A nanobody against a bacterial fatty acid kinase subunit A-like protein

An aspartate on an acidic helix, met by a pair of binder arginines, marked this site on the target, a bacterial fatty acid kinase subunit A-like middle domain-containing protein. Beside the helix, strands presented leucine and valine side chains. Every structure and binding effect described here was predicted by computation, not measured.

Target sequence: MIEYKFDTQLLIEGKNLSEDDINEYITKNIEGDCLLAVGDEELIKIHFHTNTPWKVVEYCASLGEIYDIVIENMERQANGLKG

Starting nanobody: EVQLVESGGGVVQPGGSLRLSCAASGFPISDYLMYWYRQAAGIERELIATITRRGTTNYVDSVKGRFTISRDNSENTMYLQMNSLRAEDTGLYYCARIEDRRTLEFYWGQGTLVTVSS

A model of the two together, with the target as the first chain:
Amino acid sequence: MIEYKFDTQLLIEGKNLSEDDINEYITKNIEGDCLLAVGDEELIKIHFHTNTPWKVVEYCASLGEIYDIVIENMERQANGLKG
Amino acid sequence: EVQLVESGGGVVQPGGSLRLSCAASGFPISDYLMYWYRQAAGIERELIATITRRGTTNYVDSVKGRFTISRDNSENTMYLQMNSLRAEDTGLYYCARIEDRRTLEFYWGQGTLVTVSS
Repeated sequence: MIEYKFDTQLLIEGKNLSEDDINEYITKNIEGDCLLAVGDEELIKIHFHTNTPWKVVEYCASLGEIYDIVIENMERQANGLKG
Repeated sequence: EVQLVESGGGVVQPGGSLRLSCAASGFPISDYLMYWYRQAAGIERELIATITRRGTTNYVDSVKGRFTISRDNSENTMYLQMNSLRAEDTGLYYCARIEDRRTLEFYWGQGTLVTVSS
């Protein structure tokens, strides 16, 4: 059973980005699993499994320029469909 | 020179406990977000736990409630306390720190092997 349907990936490019703030915000405010938020004050990579990928995108867009945005539906993929 | 050296791995029965250490040199561990990863045979490394510079911890669901990440800044060492171990926890355990902001590469240790078997 897939608890969190969407594999959500993106990059954030900006200034004064904080790994600590991003890890803590997502942990506290967005339900999901397999959080990876890594980088430095100018570039952060995000991976997160969640049922609310729009919350991830909205938050990250508030921090900087987001790109390489990939959201794949893992529940569809598990059923042999395009995610 | 940045170095990370994991230790504390071993063979343990299901339900048992182990404490892993990650001794860091070349940088203050308190200045970085630090990670534990593990790698089972035939699988890519997976993130299992994170500790922020401010000490906030995050875990993947498969280990939440069983594993605890911590650090001792005066010893420049990070720890992973593993309780209630299961066969699926078997693997090579690595600690990590970011190396290169452009490629998002990590510094890795050599890993310490944990085997959970009856």

Numbering runs sequentially along each chain and follows no antibody scheme. Each mutant was made from, and compared with, the best design so far, called the reference.

Mutant 1. Arg53Lys + Arg54Lys changed the CDR2 arginines. Both lay against target Asp20, with Arg53 salt-bridged to it and Arg54 to target Asp21 and Glu24. The mutant scored below the reference. No reliable pose emerged. Since charge was conserved, the reach or hydrogen bonding of at least one arginine may have mattered.

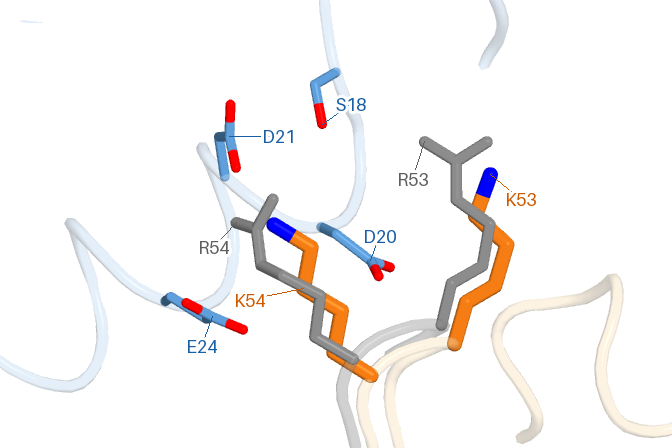
Arg53Lys and Arg54Lys near target Asp20, Asp21 and Glu24, with old side chains gray, new ones orange and target residues blue. Throughout, dashed lines are the polar contacts of just the one model drawn; the description keeps to bonds found in a majority of the models.

Mutant 2. Pro28Thr + Arg102Gly replaced a CDR1 proline without steady target contact and a CDR3 arginine that grazed target Leu43. The pair was predicted to diminish binding. The binder could not be placed with confidence; losing proline and gaining glycine may have loosened the loops.

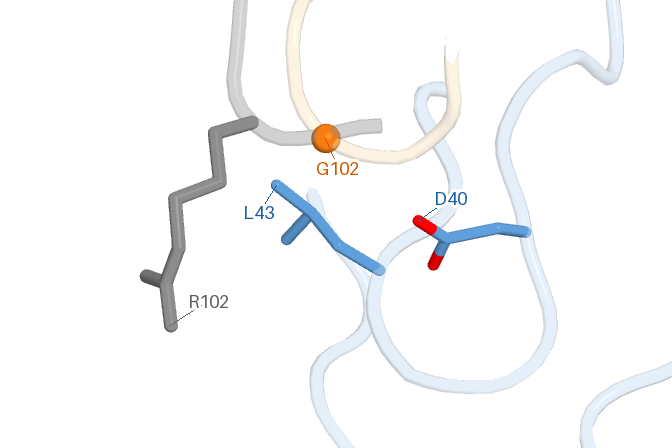
Arg102Gly beside target Asp40 and Leu43.

Mutant 3. Thr52Lys + Arg102Gly combined that glycine with a replacement in CDR2, where threonine rested on target Asn23. This mutant was far inferior by the score, and its pose was uncertain. A long lysine may have fitted poorly despite the acidic surroundings.

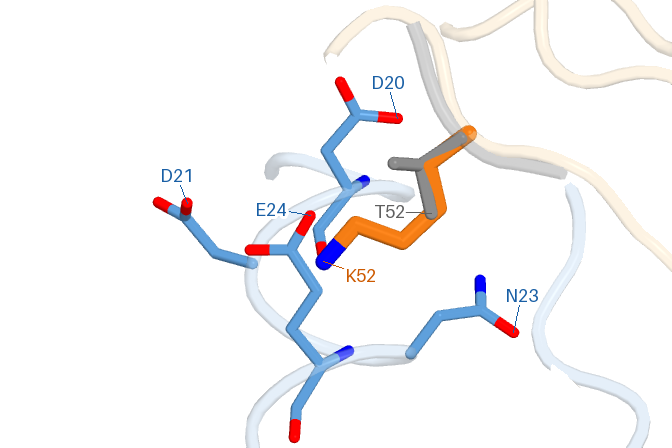
Thr52Lys overlaid on the reference pose, with target Asp20, Asn23 and Glu24.

Mutant 4. Leu33Asn + Phe106Tyr altered a CDR1 leucine lying against target Glu19 and a CDR3 phenylalanine with no lasting contact. It scored far below the reference and gave no dependable complex. Both replacements added polarity, and asparagine perhaps covered Glu19 less well.

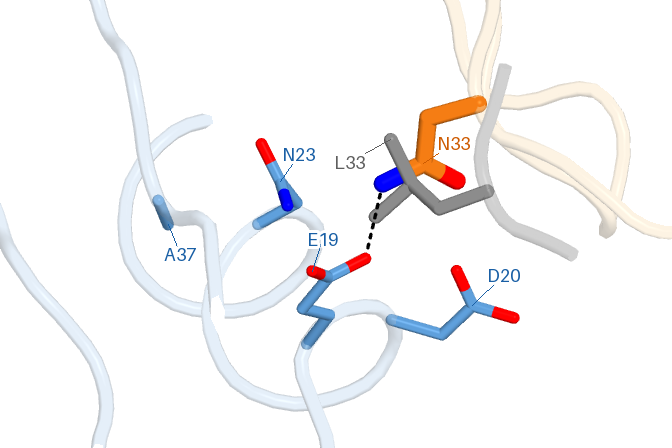
Leu33Asn near target Glu19, Asp20 and Asn23.

Mutant 5. Tyr35Trp + Phe106Trp enlarged two aromatics, of which only Tyr35 in CDR1 steadily touched the target, at Leu36 and Val38. The replacements were predicted to diminish binding greatly. With the pose unresolved, crowding against the strand was only a possible cause.

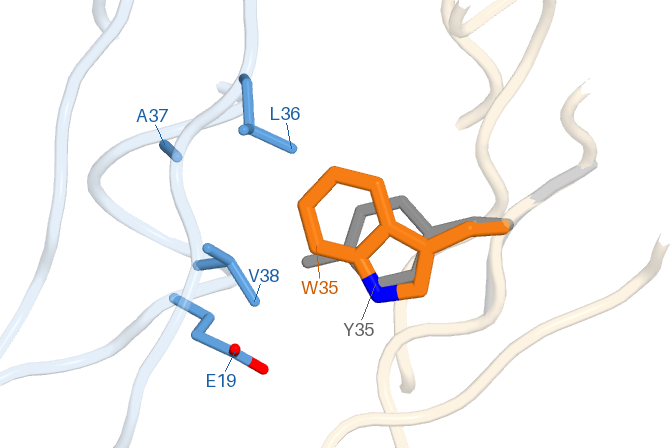
Tyr35Trp overlaid on the reference pose, with target Leu36, Ala37 and Val38.

Mutant 6. Thr52Ala + Arg54Tyr trimmed the threonine on target Asn23 and replaced the arginine paired with target Asp21 and Glu24. By the score, the result was far inferior. No trustworthy pose was found, though losing a positive charge beside the acidic helix was a plausible cost.

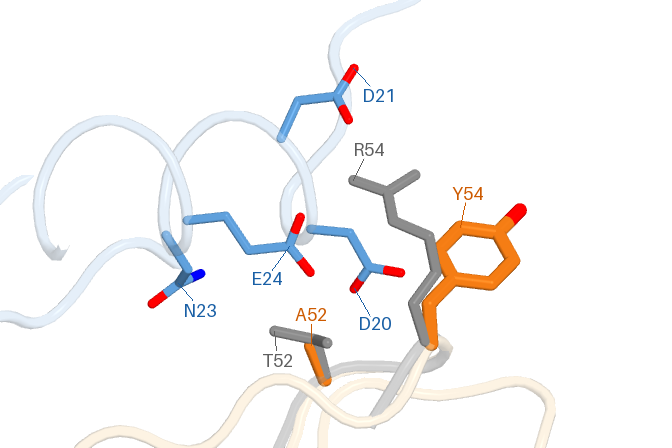
Thr52Ala and Arg54Tyr overlaid on the reference pose, with target Asp20, Asp21, Asn23 and Glu24.

Mutant 7. Asn58Phe + Arg102Val changed a CDR2 asparagine that brushed target Thr27 and Leu35, and the arginine grazing target Leu43. It scored about level with the reference and was not kept. Phe58 settled against target Asn23, Glu24 and Thr27, Val102 still grazed Leu43, and binder Phe106 reached target Leu36. The contacts did not explain why added packing brought no gain.

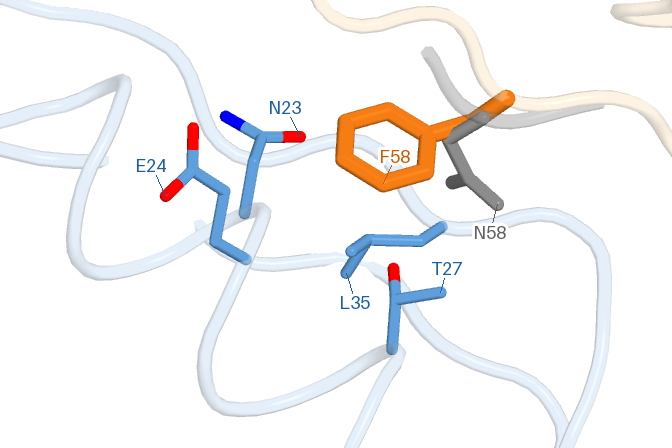
Asn58Phe with target Asn23, Glu24 and Thr27.

Mutant 8. Thr52Gln + Ile98Asn replaced the threonine on target Asn23 and a CDR3 isoleucine on target Val38. The mutant fell far below the reference in score. Its placement was unreliable. A polar amide probably suited valine poorly, although the longer side chain at binder position 52 could also have been responsible.

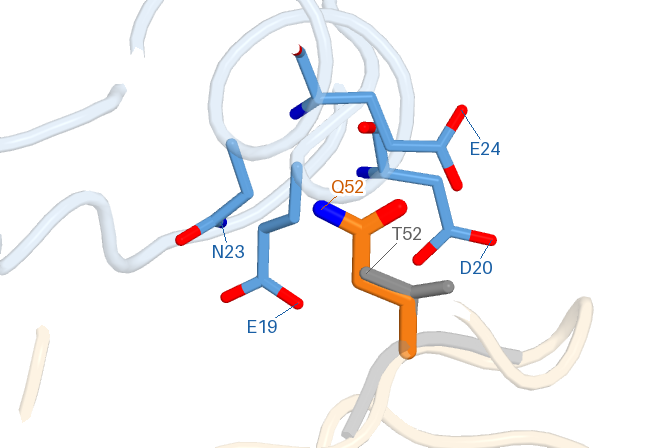
Thr52Gln overlaid on the reference pose, with target Asp20, Asn23 and Glu24.

Mutant 9. Thr52Ala + Arg101Asn shortened the same threonine and a CDR3 arginine resting on target Asp40. A large loss of binding was predicted, with no settled pose. Every mutant lacking Thr52 had fared much worse, suggesting a preference for its small branched shape, but each carried a second replacement.

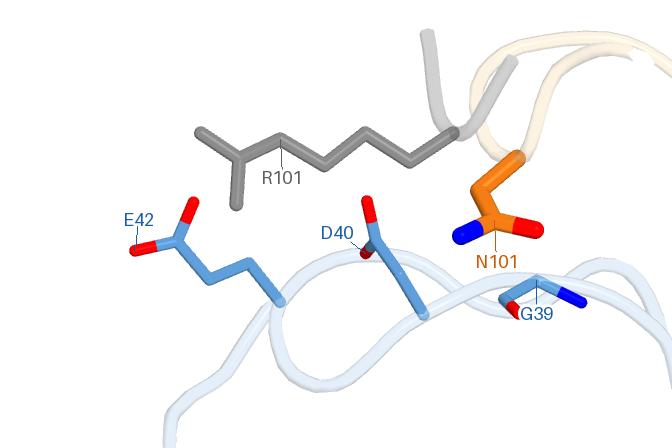
Arg101Asn near target Gly39, Asp40 and Glu42.

Mutant 10. Arg53Lys + Arg101Val replaced the arginines that met target Asp20 and Asp40, respectively. It scored far above the starting design and became the reference. Lys53 formed a salt bridge with target Glu19 while keeping the packing and backbone hydrogen bond to Asp20. Val101 lay against target Gly39 and Leu43. Binder Leu47 gained contact with target Cys34, and binder Leu104 and Phe106 with target Leu36. A compact hydrophobe may have seated CDR3 better on the strands, though neither replacement was tested alone.

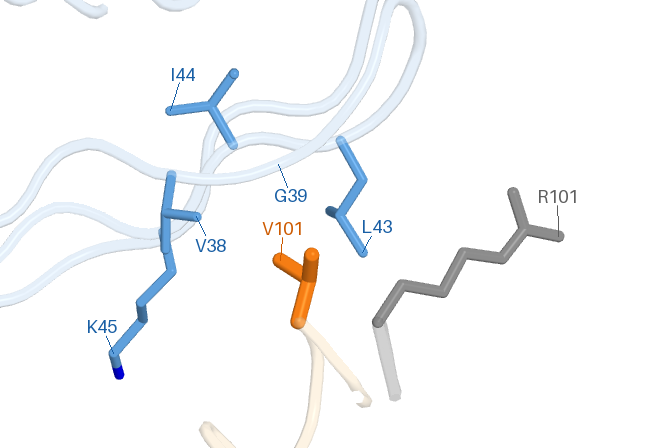
Arg101Val with target Gly39, Leu43 and Lys45, the old binder overlaid on the new pose.

Mutant 11. Tyr35Arg + Lys53Arg replaced the tyrosine on target Leu36 and Val38 and reverted the lysine bridging to target Glu19. The score ranked it far inferior. Arg35 touched Val38 and hydrogen-bonded to the backbone of target Ala37 but left Leu36, as did binder Phe106. Arg53 held no steady contact, binder Arg54 lost a salt bridge to target Asp20, and binder Leu47 left target Cys34. A charge on the hydrophobic strand may have unsettled the whole interface.

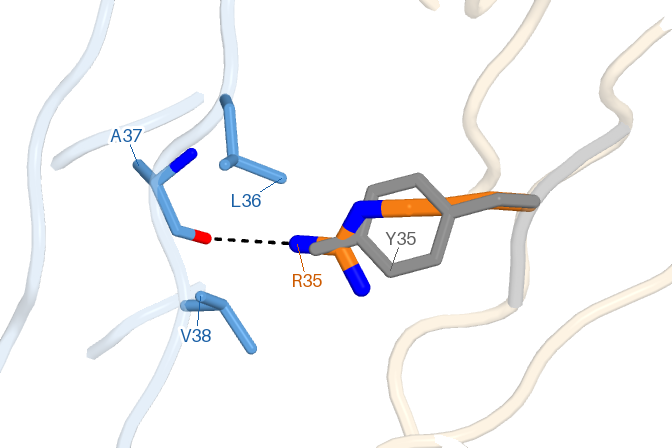
Tyr35Arg beside target Leu36, Ala37 and Val38.

Mutant 12. Thr57Ala + Asn58Tyr changed CDR2 neighbours: the threonine had no steady contact, while the asparagine by now hydrogen-bonded to target Thr27. The pair was predicted to boost binding greatly and was carried forward. Tyr58 covered target Asn23 and Thr27 and hydrogen-bonded to the backbone of target Glu24, while Ala57 stayed out of contact. Binder Thr52, Lys53 and Thr56 each gave up a contact with the helix. The hydroxyl, absent from the phenylalanine of mutant 7, may have made the difference, but the background and partner replacement differed too.

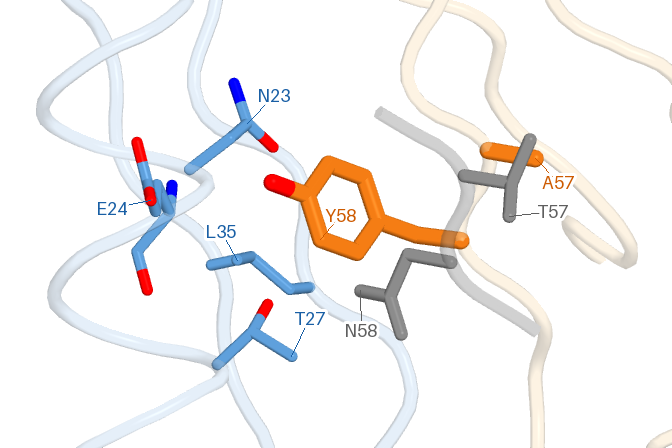
Thr57Ala and Asn58Tyr with target Asn23, Glu24 and Thr27.

Mutant 13. Arg54Gln + Val101Ile neutralized the arginine bridging target Asp20, Asp21 and Glu24, and enlarged the valine that now touched target Gly39, Leu43, Ile44 and Lys45. It scored below the reference. Gln54 merely rested on Asp20, Ile101 kept only Gly39 and Leu43, and binder Lys53 lost its backbone hydrogen bond to Asp20. Missing salt bridges, a poorer CDR3 fit or both were likely causes.

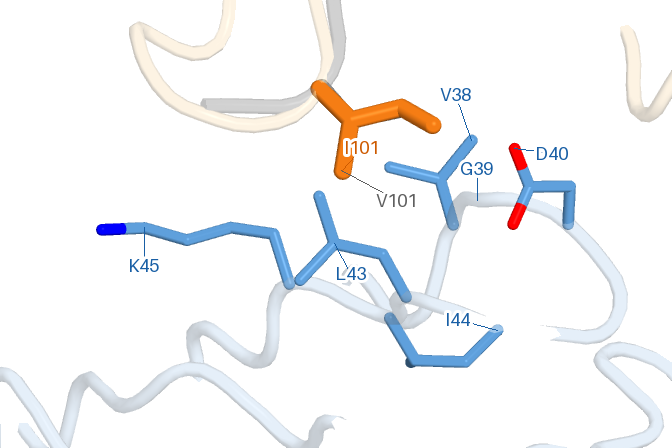
Val101Ile with target Gly39, Leu43, Ile44 and Lys45.

Mutant 14. Arg54Ser + Tyr58Arg replaced that same bridging arginine and the tyrosine on target Asn23 and Thr27. Predicted binding diminished sharply. Ser54 scarcely reached target Asp20, while Arg58 touched Asn23 and hydrogen-bonded to Thr27 but not to the target's Glu24 backbone. New contacts from binder Leu33 to target Val38 and binder Val60 to target Asp33 did not compensate. Net charge was unchanged, so its placement, or the lost ring, probably mattered.

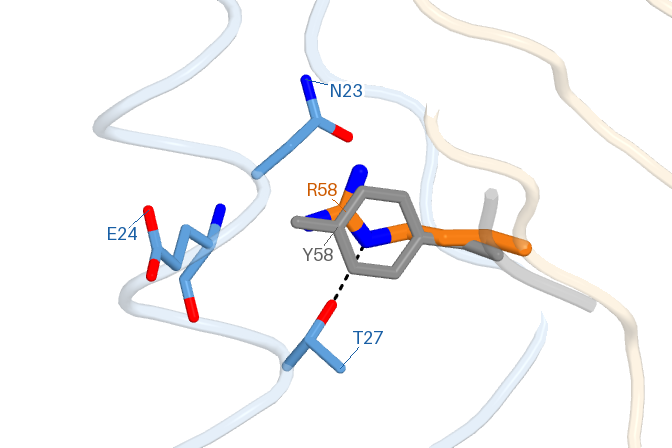
Tyr58Arg beside target Asn23, Glu24 and Thr27.

Mutant 15. Ile29Phe + Leu33Tyr put aromatics into CDR1, where the isoleucine had no steady contact and the leucine leaned on target Glu19. The mutant was superior by the score and became the reference. Tyr33 kept that packing and hydrogen-bonded to the backbone of target Glu19 and Asp20 and the side chains of target Asp20 and Asn23. Binder Leu47 reached target Leu36, and binder Arg102 gained a backbone hydrogen bond to target Lys45. In exchange, binder Tyr35 left target Val38, and binder Lys53 and Arg54 lost their backbone bonds to Asp20. Phe29 made no steady contact, so tyrosine's hydrogen bonds were the likelier, though unproven, explanation.

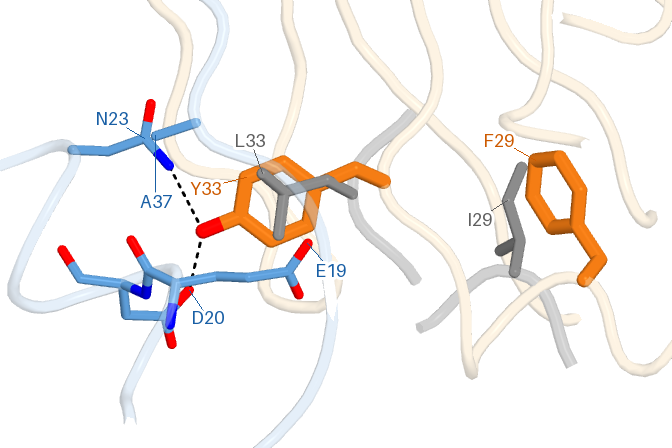
Ile29Phe and Leu33Tyr with target Glu19, Asp20 and Asn23.

Mutant 16. Asp31Ser + Thr56Lys changed CDR1 and CDR2 residues that had no steady hold on the target. Predicted binding was essentially unchanged, and the reference stood. Neither new side chain engaged the target, suggesting that extra positive charge did little without a partner.

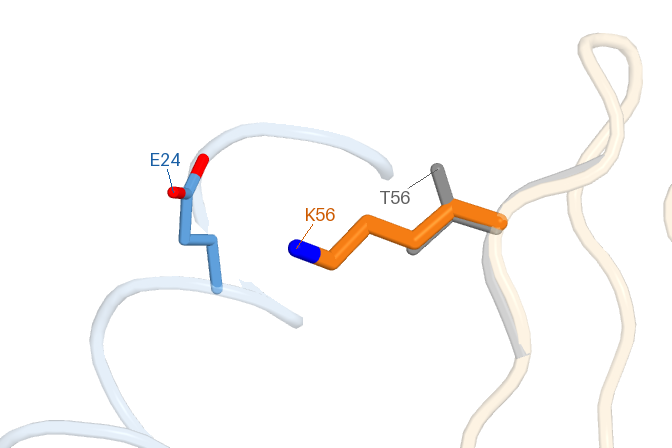
Thr56Lys and target Glu24.

Mutant 17. Thr50Ile + Leu104Val enlarged a CDR2 threonine that skimmed target Leu35 and shortened a CDR3 leucine lying on target Lys45. It scored far below the reference and yielded no reliable pose. Crowding by isoleucine or the shorter reach of valine could have been responsible.

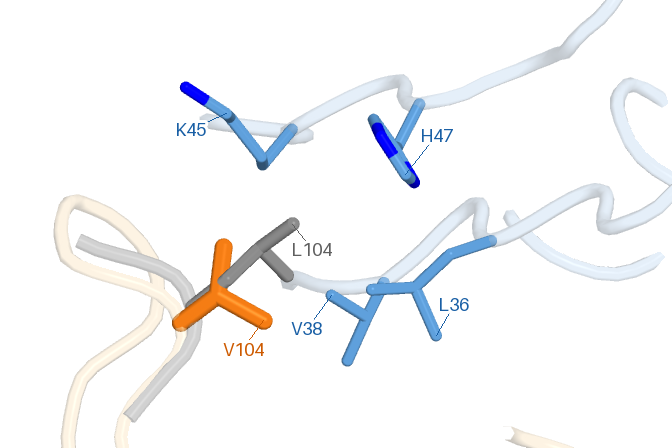
Leu104Val with target Leu36, Val38, Lys45 and His47.

The best design was mutant 15, which scored far above the start and carried Ile29Phe + Leu33Tyr + Arg53Lys + Thr57Ala + Asn58Tyr + Arg101Val. Its interface was predicted with confidence.

Final sequence: EVQLVESGGGVVQPGGSLRLSCAASGFPFSDYYMYWYRQAAGIERELIATITKRGTAYYVDSVKGRFTISRDNSENTMYLQMNSLRAEDTGLYYCARIEDVRTLEFYWGQGTLVTVSS

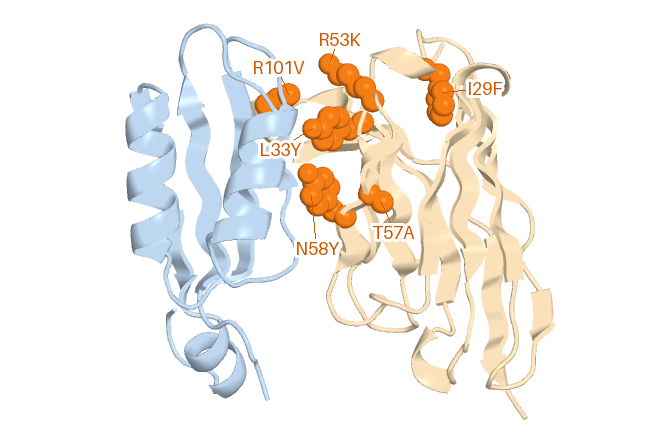
The final complex, with the target pale blue, the binder pale orange and side chains that differ from the start as orange spheres.

Along the target's acidic helix, the predictions favored tyrosines and well-placed positive charges: binder Tyr33 hydrogen-bonding to Glu19, Asp20 and Asn23, Tyr58 covering Asn23 and Thr27, and Lys53 and Arg54 pairing with Glu19 and Asp20, respectively. Over the target's strands they favored hydrophobic side chains, with binder Tyr35, Leu47 and Phe106 on Leu36, Ile98 on Val38, Leu104 on Lys45, and a compact Val101 against Gly39 and Leu43 through Lys45. Binder Arg102 added hydrogen bonds to target Lys45 and Tyr67.

Because replacements came in pairs, individual effects remained inferences. Within that limit, the predictions disfavored removing binder Arg54 or Thr52, putting tryptophan or arginine at position 35, glycine at 102, or asparagine at 33, 98 or 101. Positive charge that found no partner on the target offered no predicted gain.